User: The target is a DUF261 family protein from an unclassified Borrelia, and the binder is a 63-residue minibinder.

Target sequence: MKVRQDDQRLFFKIREWGCYLLSLHYWVSYFKKIVFEYEDINSNYKIFKTRGYINENCYINDPVGILRQFGIFTTVRYESGGYKCSQKEFEISEIKNRGSSSHFIATRDDMVLYDGLSLVNRRLEHRDVFSKRIFSLQEGGFLV

Starting binder sequence: SREVARFDPDELEAAGGRAKIELDPSGDYYNIIRRLPLASNPKREIVTRFRARLVDGKYEVLN

In silico complex, binder last:
Amino acid sequence: MKVRQDDQRLFFKIREWGCYLLSLHYWVSYFKKIVFEYEDINSNYKIFKTRGYINENCYINDPVGILRQFGIFTTVRYESGGYKCSQKEFEISEIKNRGSSSHFIATRDDMVLYDGLSLVNRRLEHRDVFSKRIFSLQEGGFLV
Amino acid sequence: SREVARFDPDELEAAGGRAKIELDPSGDYYNIIRRLPLASNPKREIVTRFRARLVDGKYEVLN
């Protein structure tokens, strides 16, 4: 995924709050072998807001609904930062700084796959991850 | 709870996509091809092929 969160062509609310939203776009680009442009992300923000998948400030109400829009069929659950995905799982990691603010990135175990602001090291230590959102794939959702 | 992925063709259409839904000759499931164009280039589409069973009027994704 080539679009960064600080791209000035993105809507202001995405630049301020869109780390989880962008990390979900990374996973879509990974699974569907596509390249999102900033126009796609801005357009998707409007659709997701209208459908209630996000609020105006990019708070994710329904990450499963977001992925479903692109034909990626999943369930989601909360896990601890130490959880390691099985073969049919993928993850988004919540990183908390000392002030308890959250930053969301796409990871696989301790490997950083996408960070829209490049705020963390490419390889995470176990205690850096506060929590994980674990997505379990339905097999049919991967057939292209 | 039992979390089952579902496909809603009206939801897809509202997002600008389309689907082809065909009952398999066996009668046991549907073969579905869904397409969603990109806003940046509508000639480029996200394509997903999957199987679904119709349960209580809703498509449940198989496999």
């Amino acid at each position: 995924m080539k679009v960064r969160q600080d791209d000035q062509r993105l809507f202001f609310k995405i630049r301020e709050w869109g780390c989880y939203l962008l990390s979900l776009h990374y996973w879509v680009s990974y699974f569907k072998k596509i390249v999102f442009e900033y126009e796609d992300i801005n357009s998707n923000y409007k659709i997701f807001k209208t459908r209630g998948y996000i609020n105006e400030n990019c708070y994710i109400n329904d990450p499963v609904g977001i992925l479903r829009q692109f034909g990626i069929f999943t369930t989601v659950r909360y896990e601890s930062g130490g959880y390691k995905c099985s073969q049919k799982e993928f993850e988004i990691s919540e990183i908390k700084n000392r002030g308890s603010s959250s930053h969301f990135i796409a990871t696989r175990d301790d490997m950083v796959l996408y960070d829209g602001l490049s705020l963390v090291n490419r390889r995470l230590e176990h205690r850096d991850v506060f929590s994980k959102r674990i997505f379990s794939l339905q097999e049919g959702g991967f057939l292209v | 709870s039992r979390e089952v992925a579902r496909f809603d063709p009206d939801e897809l259409e509202a997002a600008g996509g389309r689907a082809k839904i065909e009952l398999d000759p066996s009668g046991d499931y549907y073969n579905i091809i869904r397409r969603l164009p990109l806003a940046s280039n509508p000639k480029r589409e996200i394509v997903t092929r999957f199987r679904a069973r119709l349960v209580d009027g809703k498509y449940e994704v198989l496999n």

What is the binding site like?

Expert: It spans helices, loops and a stretch of strand. The target offers nonpolar side chains, including Phe36, Phe70 and Phe73, among charged ones such as Lys32, Asp40, Arg51 and Arg68. None of these binders has been made or tested, so all structures and outcomes are predictions.

User: What happens when the binder gets p.Phe7Met, p.Glu11Gln and p.Arg34Val?

Expert: Loop residue Phe7 has no steady contact. Glu11, in the first helix, forms salt bridges with target Arg51 and Arg68 and a hydrogen bond to Tyr53. Arg34, on the second strand, hydrogen-bonds to the target backbone at Arg68 and Gln69 and lies against Phe70 and Gly71.

Predicted binding is greatly reduced from the start, and no reliable placement emerges. Neutralizing Glu11 beside two arginines is a plausible cause, though the three mutations are not separated.

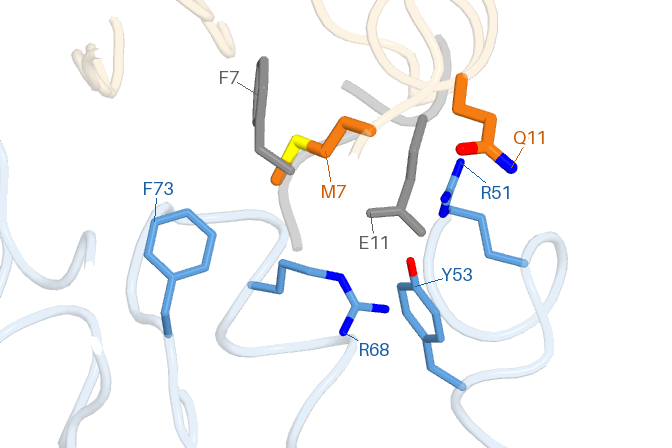
Mutations p.Glu11Gln and p.Phe7Met, old side chains gray and new ones orange, with target Arg51, Tyr53, Arg68 and Phe73 in blue. Dashes in these pictures mark polar contacts in a single prediction; the text goes by what most predictions agree on, which may be fewer bonds.

User: What about p.Phe50Ala with p.Asn63Phe?

Expert: Phe50, on the third strand, rests against target Phe73, and terminal Asn63 against target Glu139. The modelled interaction gets much weaker. Ala50 still reaches Phe73 and Phe63 meets target Gln138, but binder Ala5 and Arg34 lose contacts. Alanine probably covers Phe73 less well than a ring does.

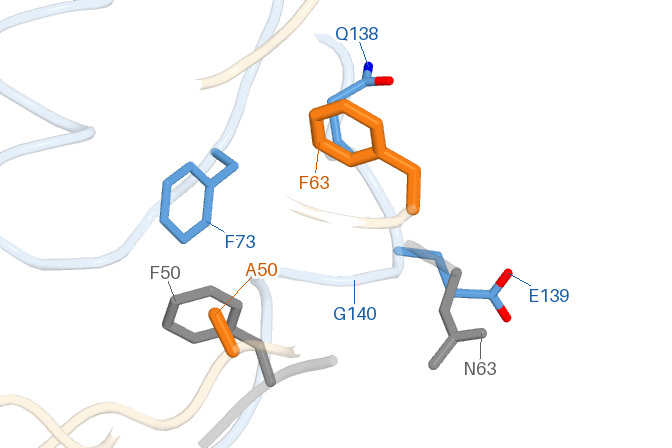
Mutations p.Asn63Phe and p.Phe50Ala near target Phe73, Gln138 and Glu139.

User: And p.Ala39Gln, p.Val47Tyr and p.Arg49Thr?

Expert: The loop backbone at Ala39 hydrogen-bonds to target Asp40. On the third strand, Val47 grazes target Lys32 and Val144, and Arg49 leans on Val144. This variant is computed to be strongly unfavorable. Gln39 keeps the bond and adds target Ser43, while Tyr47 and Thr49 make only glancing contact. Losing the packing of Arg49 may contribute, but the contacts hardly explain so large a drop.

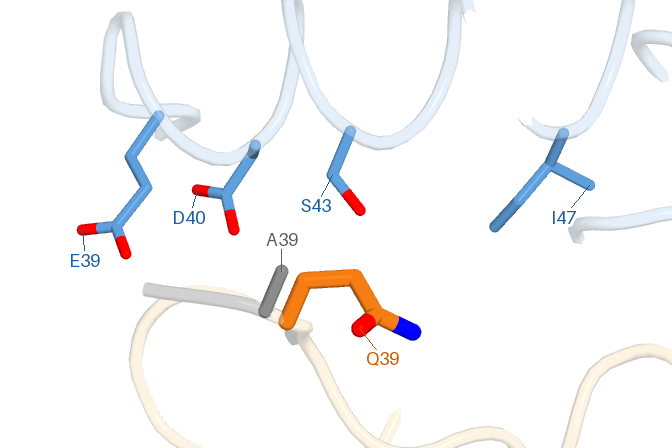
Mutation p.Ala39Gln beside target Glu39, Asp40 and Ser43.

User: How do p.Ala5Gln and p.Asn31Ile fare?

Expert: Loop residue Ala5 touches target Phe73 and Gln138, while Asn31, on the second strand, has no stable partner. Predicted binding is improved, making this the best design so far.

Gln5 keeps Phe73 and hydrogen-bonds to target Arg68, to the Thr74 backbone and, through its own backbone, to Gln138. Binder Phe7 now meets Arg68, and binder Asp10 and Ala14 meet target Arg51, although Ala15 and Arg34 give up contacts. Since Ile31 makes no steady contact, glutamine's longer polar reach is the likelier explanation.

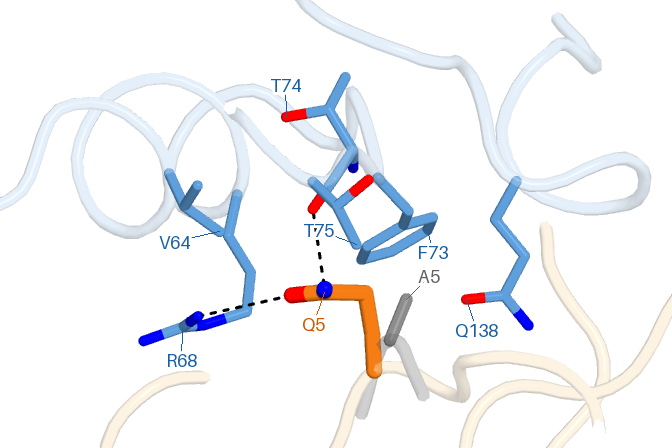
Mutation p.Ala5Gln among target Arg68, Phe73, Thr74 and Gln138.

User: Building on that, what do p.Asp10Trp and p.Leu38Ile do?

Expert: Asp10, in the first helix, has a salt bridge with target Arg51, and loop residue Leu38 sits against target Phe36. The pair is predicted to diminish binding sharply, leaving the binder's position uncertain. Either the lost charge or isoleucine's different branching could be responsible.

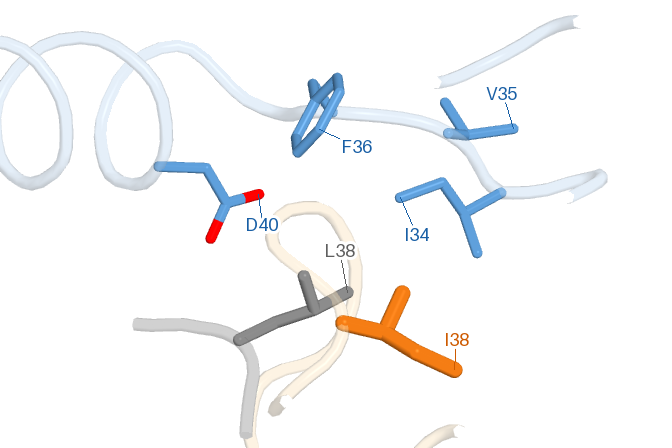
Mutation p.Leu38Ile, laid onto the earlier design's pose, near target Ile34, Phe36 and Asp40.

User: What about p.Ala14Ser with p.Leu38Tyr?

Expert: Helix residue Ala14 touches target Arg51, and Leu38 again starts against target Phe36. The modelled interaction is far weaker. Ser14 retains Arg51, but Tyr38 trades Phe36 for target Ile34 and Asp40, and the salt bridge from binder Asp10 is among the contacts lost. Position 38 may need leucine's particular shape.

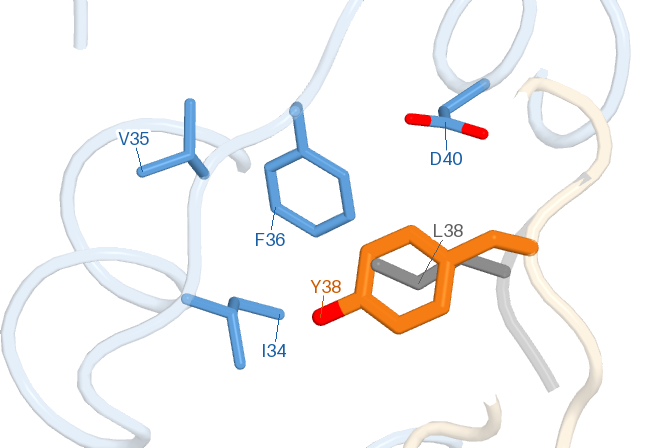
Mutation p.Leu38Tyr with target Ile34, Phe36 and Asp40.

User: And p.Glu3Asn with p.Thr48Tyr?

Expert: Loop residue Glu3 contacts target Thr75, while Thr48, on the third strand, lies over target Gly71 and Phe73. Predicted binding falls steeply, with no dependable bound arrangement. Tyrosine may be too bulky where the strand runs close to the target backbone.

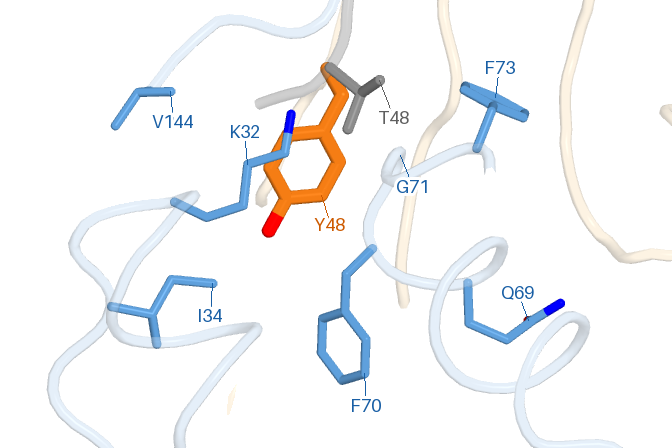
Mutation p.Thr48Tyr near target Lys32, Phe70, Gly71 and Phe73.

User: What if p.Glu3Asn comes with p.Val4Thr instead?

Expert: Glu3 starts on target Thr75, and its loop neighbor Val4 just brushes target Gln138. Predicted binding is essentially unchanged, and neither mutation is kept. Asn3 and Thr4 make the same contacts as before. This tolerance points to Tyr48 as the problem in the previous variant.

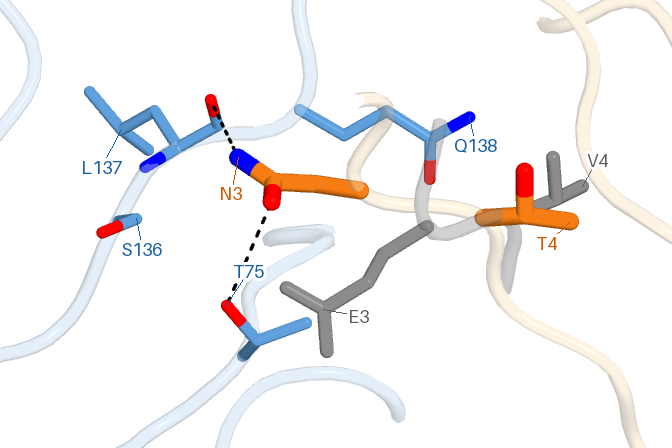
Mutations p.Glu3Asn and p.Val4Thr beside target Thr75 and Gln138.

User: How about p.Phe7Tyr and p.Glu11Val?

Expert: Both original residues engage target Arg68, Phe7 by packing and Glu11 by a salt bridge. The combination is computed to be highly unfavorable, and the binder cannot be placed with confidence. Valine lacks the charge and suits helices poorly, which may explain this, though Tyr7 could contribute.

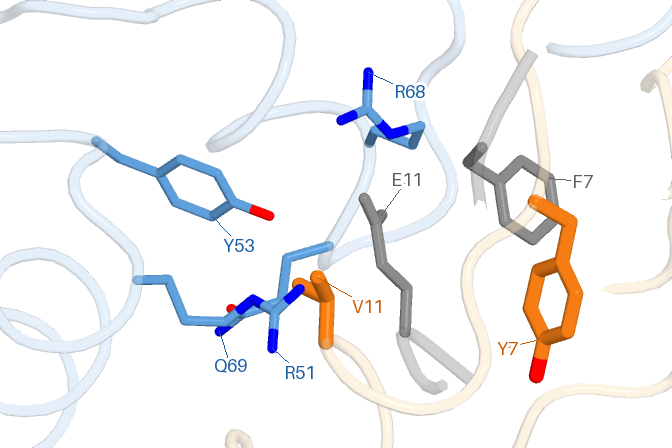
Mutations p.Glu11Val and p.Phe7Tyr, laid onto the earlier design's pose, near target Arg51, Tyr53 and Arg68.

User: What about p.Phe7Leu, p.Glu11Asp and p.Leu62Met?

Expert: Phe7 and Glu11 again start at target Arg68, and loop residue Leu62 skims target Gln138 and Gly140. Predicted binding is reduced. Leu7 retains Arg68 and Met62 stays peripheral. Asp11 pairs with target Arg51 instead, while binder Asp10 and Ala14 lose that arginine and Gln5 loses its bond to Gln138. Keeping the acid may be why the loss is milder than in the Gln11 and Val11 variants.

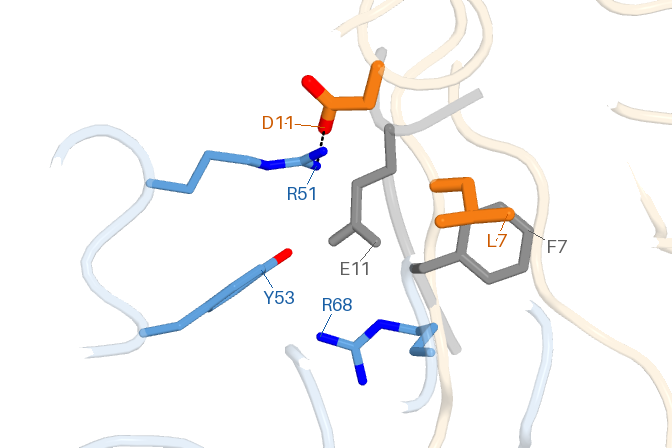
Mutations p.Glu11Asp and p.Phe7Leu with target Arg51, Tyr53 and Arg68.

User: And p.Val47Phe with p.Arg49His?

Expert: Both strand residues lightly touch target Val144, and Val47 also grazes target Lys32. The modelled interaction gets much weaker. The Phe47 backbone hydrogen-bonds to Lys32, and His49 scarcely reaches target Leu143. Elsewhere in the binder, Glu11 and Arg34 gain contacts while Gln5, Phe7 and Asp10 lose some. That reshuffling offers no clear cause.

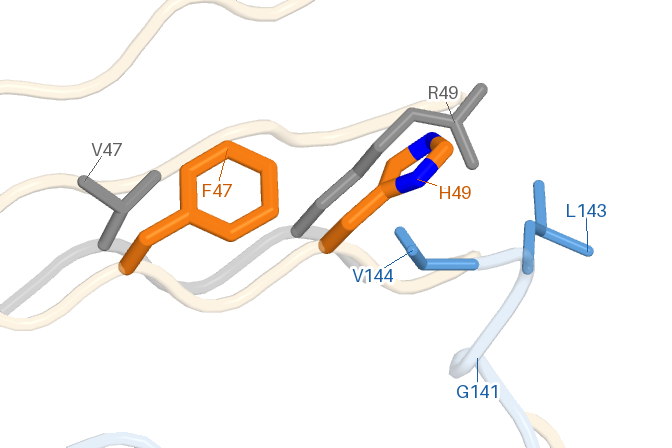
Mutations p.Val47Phe and p.Arg49His near target Gly141, Leu143 and Val144.

User: What do p.Leu12Phe and p.Arg34Met do?

Expert: Leu12, in the first helix, has no lasting contact, and Arg34 hydrogen-bonds to the backbone of target Gln69. The pair is predicted to boost binding and joins the best design so far.

Phe12 now lies against Gln69 and Met34 against target Gly71. Binder Gln5 and Leu38 add packing with target Gln138 and Asp40, respectively. The new packing seems to outweigh the lost salt bridges of binder Asp10 and Glu11 and the lost Phe7 contact, but neither mutation can be credited alone.

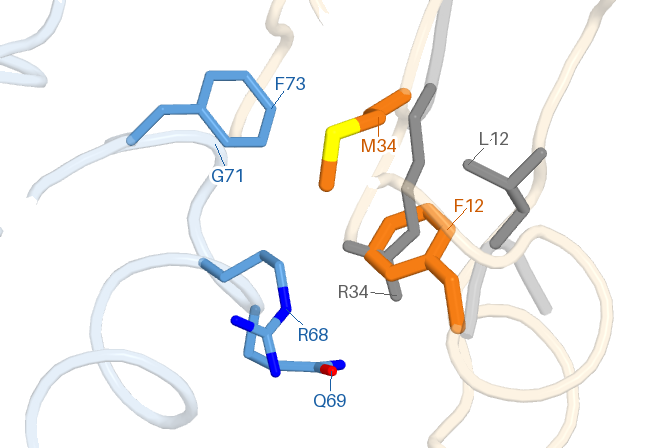
Mutations p.Arg34Met and p.Leu12Phe beside target Arg68, Gln69 and Gly71.

User: From there, what about p.Arg2Glu and p.Ala15Met?

Expert: Loop residue Arg2 has no steady partner, and helix residue Ala15 only just reaches target Ile47 and Gln69. Predicted binding stays about level, so the variant is set aside. Met15 spreads across target Ile47, Arg51, Tyr53 and Gln69, while Glu2 stays free. The cost of ordering a flexible methionine, or the charge reversal, might offset the added contact.

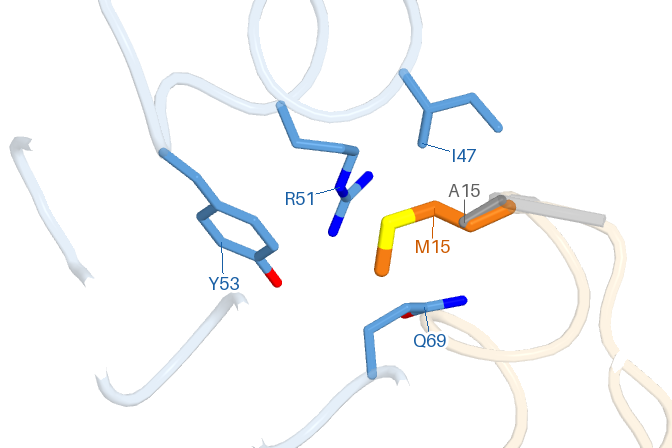
Mutation p.Ala15Met among target Ile47, Arg51, Tyr53 and Gln69.

User: How do p.Arg49Lys, p.Arg51Leu and p.Asn63Ser fare?

Expert: Arg49 grazes target Phe142, the binder's own Arg51 on the third strand has no stable contact, and Asn63 touches target Glu139. Predicted binding is greatly reduced.

The binder shifts: Leu51 meets Phe142, Lys49 and Ser63 make only faint contact, and binder Arg18 and Lys20 pair backbones with target Val144 and Phe142. Meanwhile, Gln5 loses contacts with target Phe73, Thr74 and Gln138. The new arrangement apparently cannot make up for that.

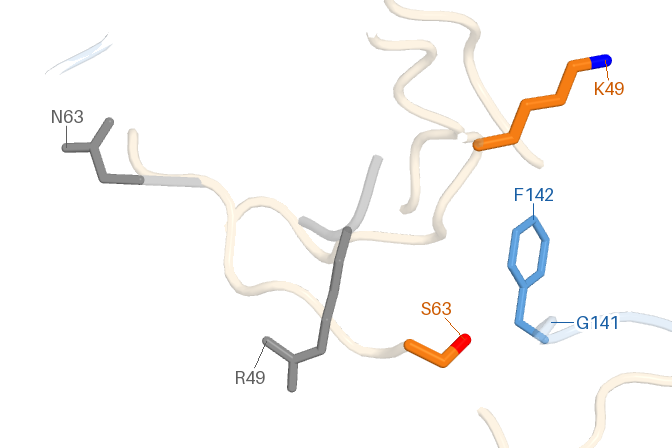
Mutations p.Asn63Ser and p.Arg49Lys near target Gly141 and Phe142, with the old binder laid onto the new pose.

User: And p.Ser1Asn, p.Ala14Ser and p.Ala15Leu?

Expert: Terminal Ser1 has no steady contact. In the helix, Ala14 brushes target Arg51, and Ala15 brushes target Ile47 and Gln69. The modelled interaction gets stronger, and all three are carried forward.

Leu15 settles against Ile47, Arg51 and Gln69, and binder Gln5 adds packing with target Thr74. Neither Asn1 nor Ser14 holds a contact, so leucine is the likeliest contributor. Being less flexible than methionine, it may fill this patch at lower cost. The tolerance of Ser14 also casts suspicion on Tyr38 in their earlier pairing.

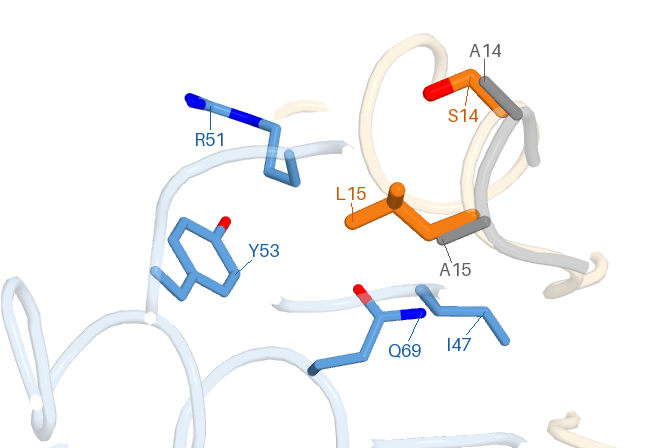
Mutations p.Ala15Leu and p.Ala14Ser with target Ile47, Arg51 and Gln69.

User: What about p.Phe12Leu with p.Phe50Arg?

Expert: Phe12 rests on target Gln69, and Phe50 on target Phe73. This variant is predicted to diminish binding severely, and no trustworthy pose is found. Removing both rings probably strips away useful packing, while also putting a charge beside nonpolar Phe73.

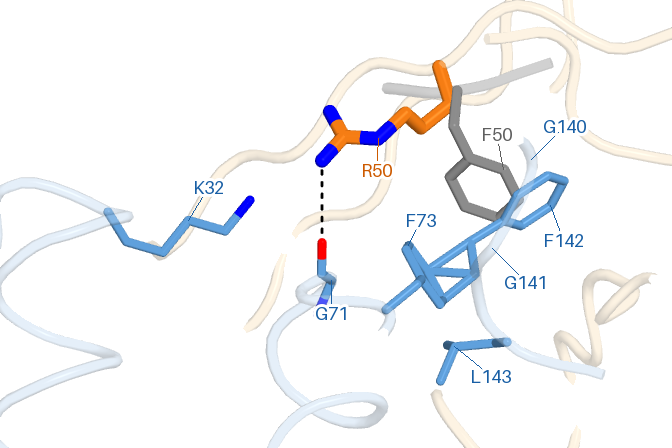
Mutation p.Phe50Arg near target Gly71, Phe73 and Phe142.

User: Which design is best overall?

Expert: It combines p.Ser1Asn, p.Ala5Gln, p.Leu12Phe, p.Ala14Ser, p.Ala15Leu, p.Asn31Ile and p.Arg34Met. Its predicted binding is greatly improved over the start, and its interface is modelled with confidence.

Final sequence: NREVQRFDPDEFESLGGRAKIELDPSGDYYIIIMRLPLASNPKREIVTRFRARLVDGKYEVLN

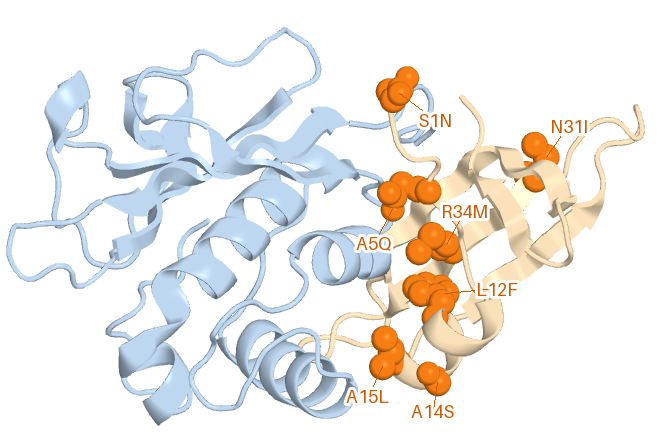
The whole final complex, target pale blue and binder pale orange, with side chains that differ from the start as orange spheres.

User: So what does this target want from a binder?

Expert: The predictions favor nonpolar packing flanked by hydrogen bonds, though mutations came in groups, so individual roles are inferred. Binder position 5 suits a glutamine that reaches the backbone of target Thr74. The helix does best with glutamate at 11 for target Arg51 and Tyr53, an aromatic ring at 12 for Gln69, and leucine at 15 for the patch around Ile47.

On the strands, binder Leu36 and Ile46 cover target Phe70, Met34 and the compact Thr48 cover target Gly71, and Phe50 and Val61 cover target Phe73. Binder Leu38 fits target Phe36, while Ala39 and Ser40 hydrogen-bond to target Asp40.

The predictions disfavor variants that remove the acid at binder position 11 or the ring at 50, put a bulky residue at 48, or replace Leu38. Every variant replacing Arg49 also fares badly, although its sparse contacts do not explain why.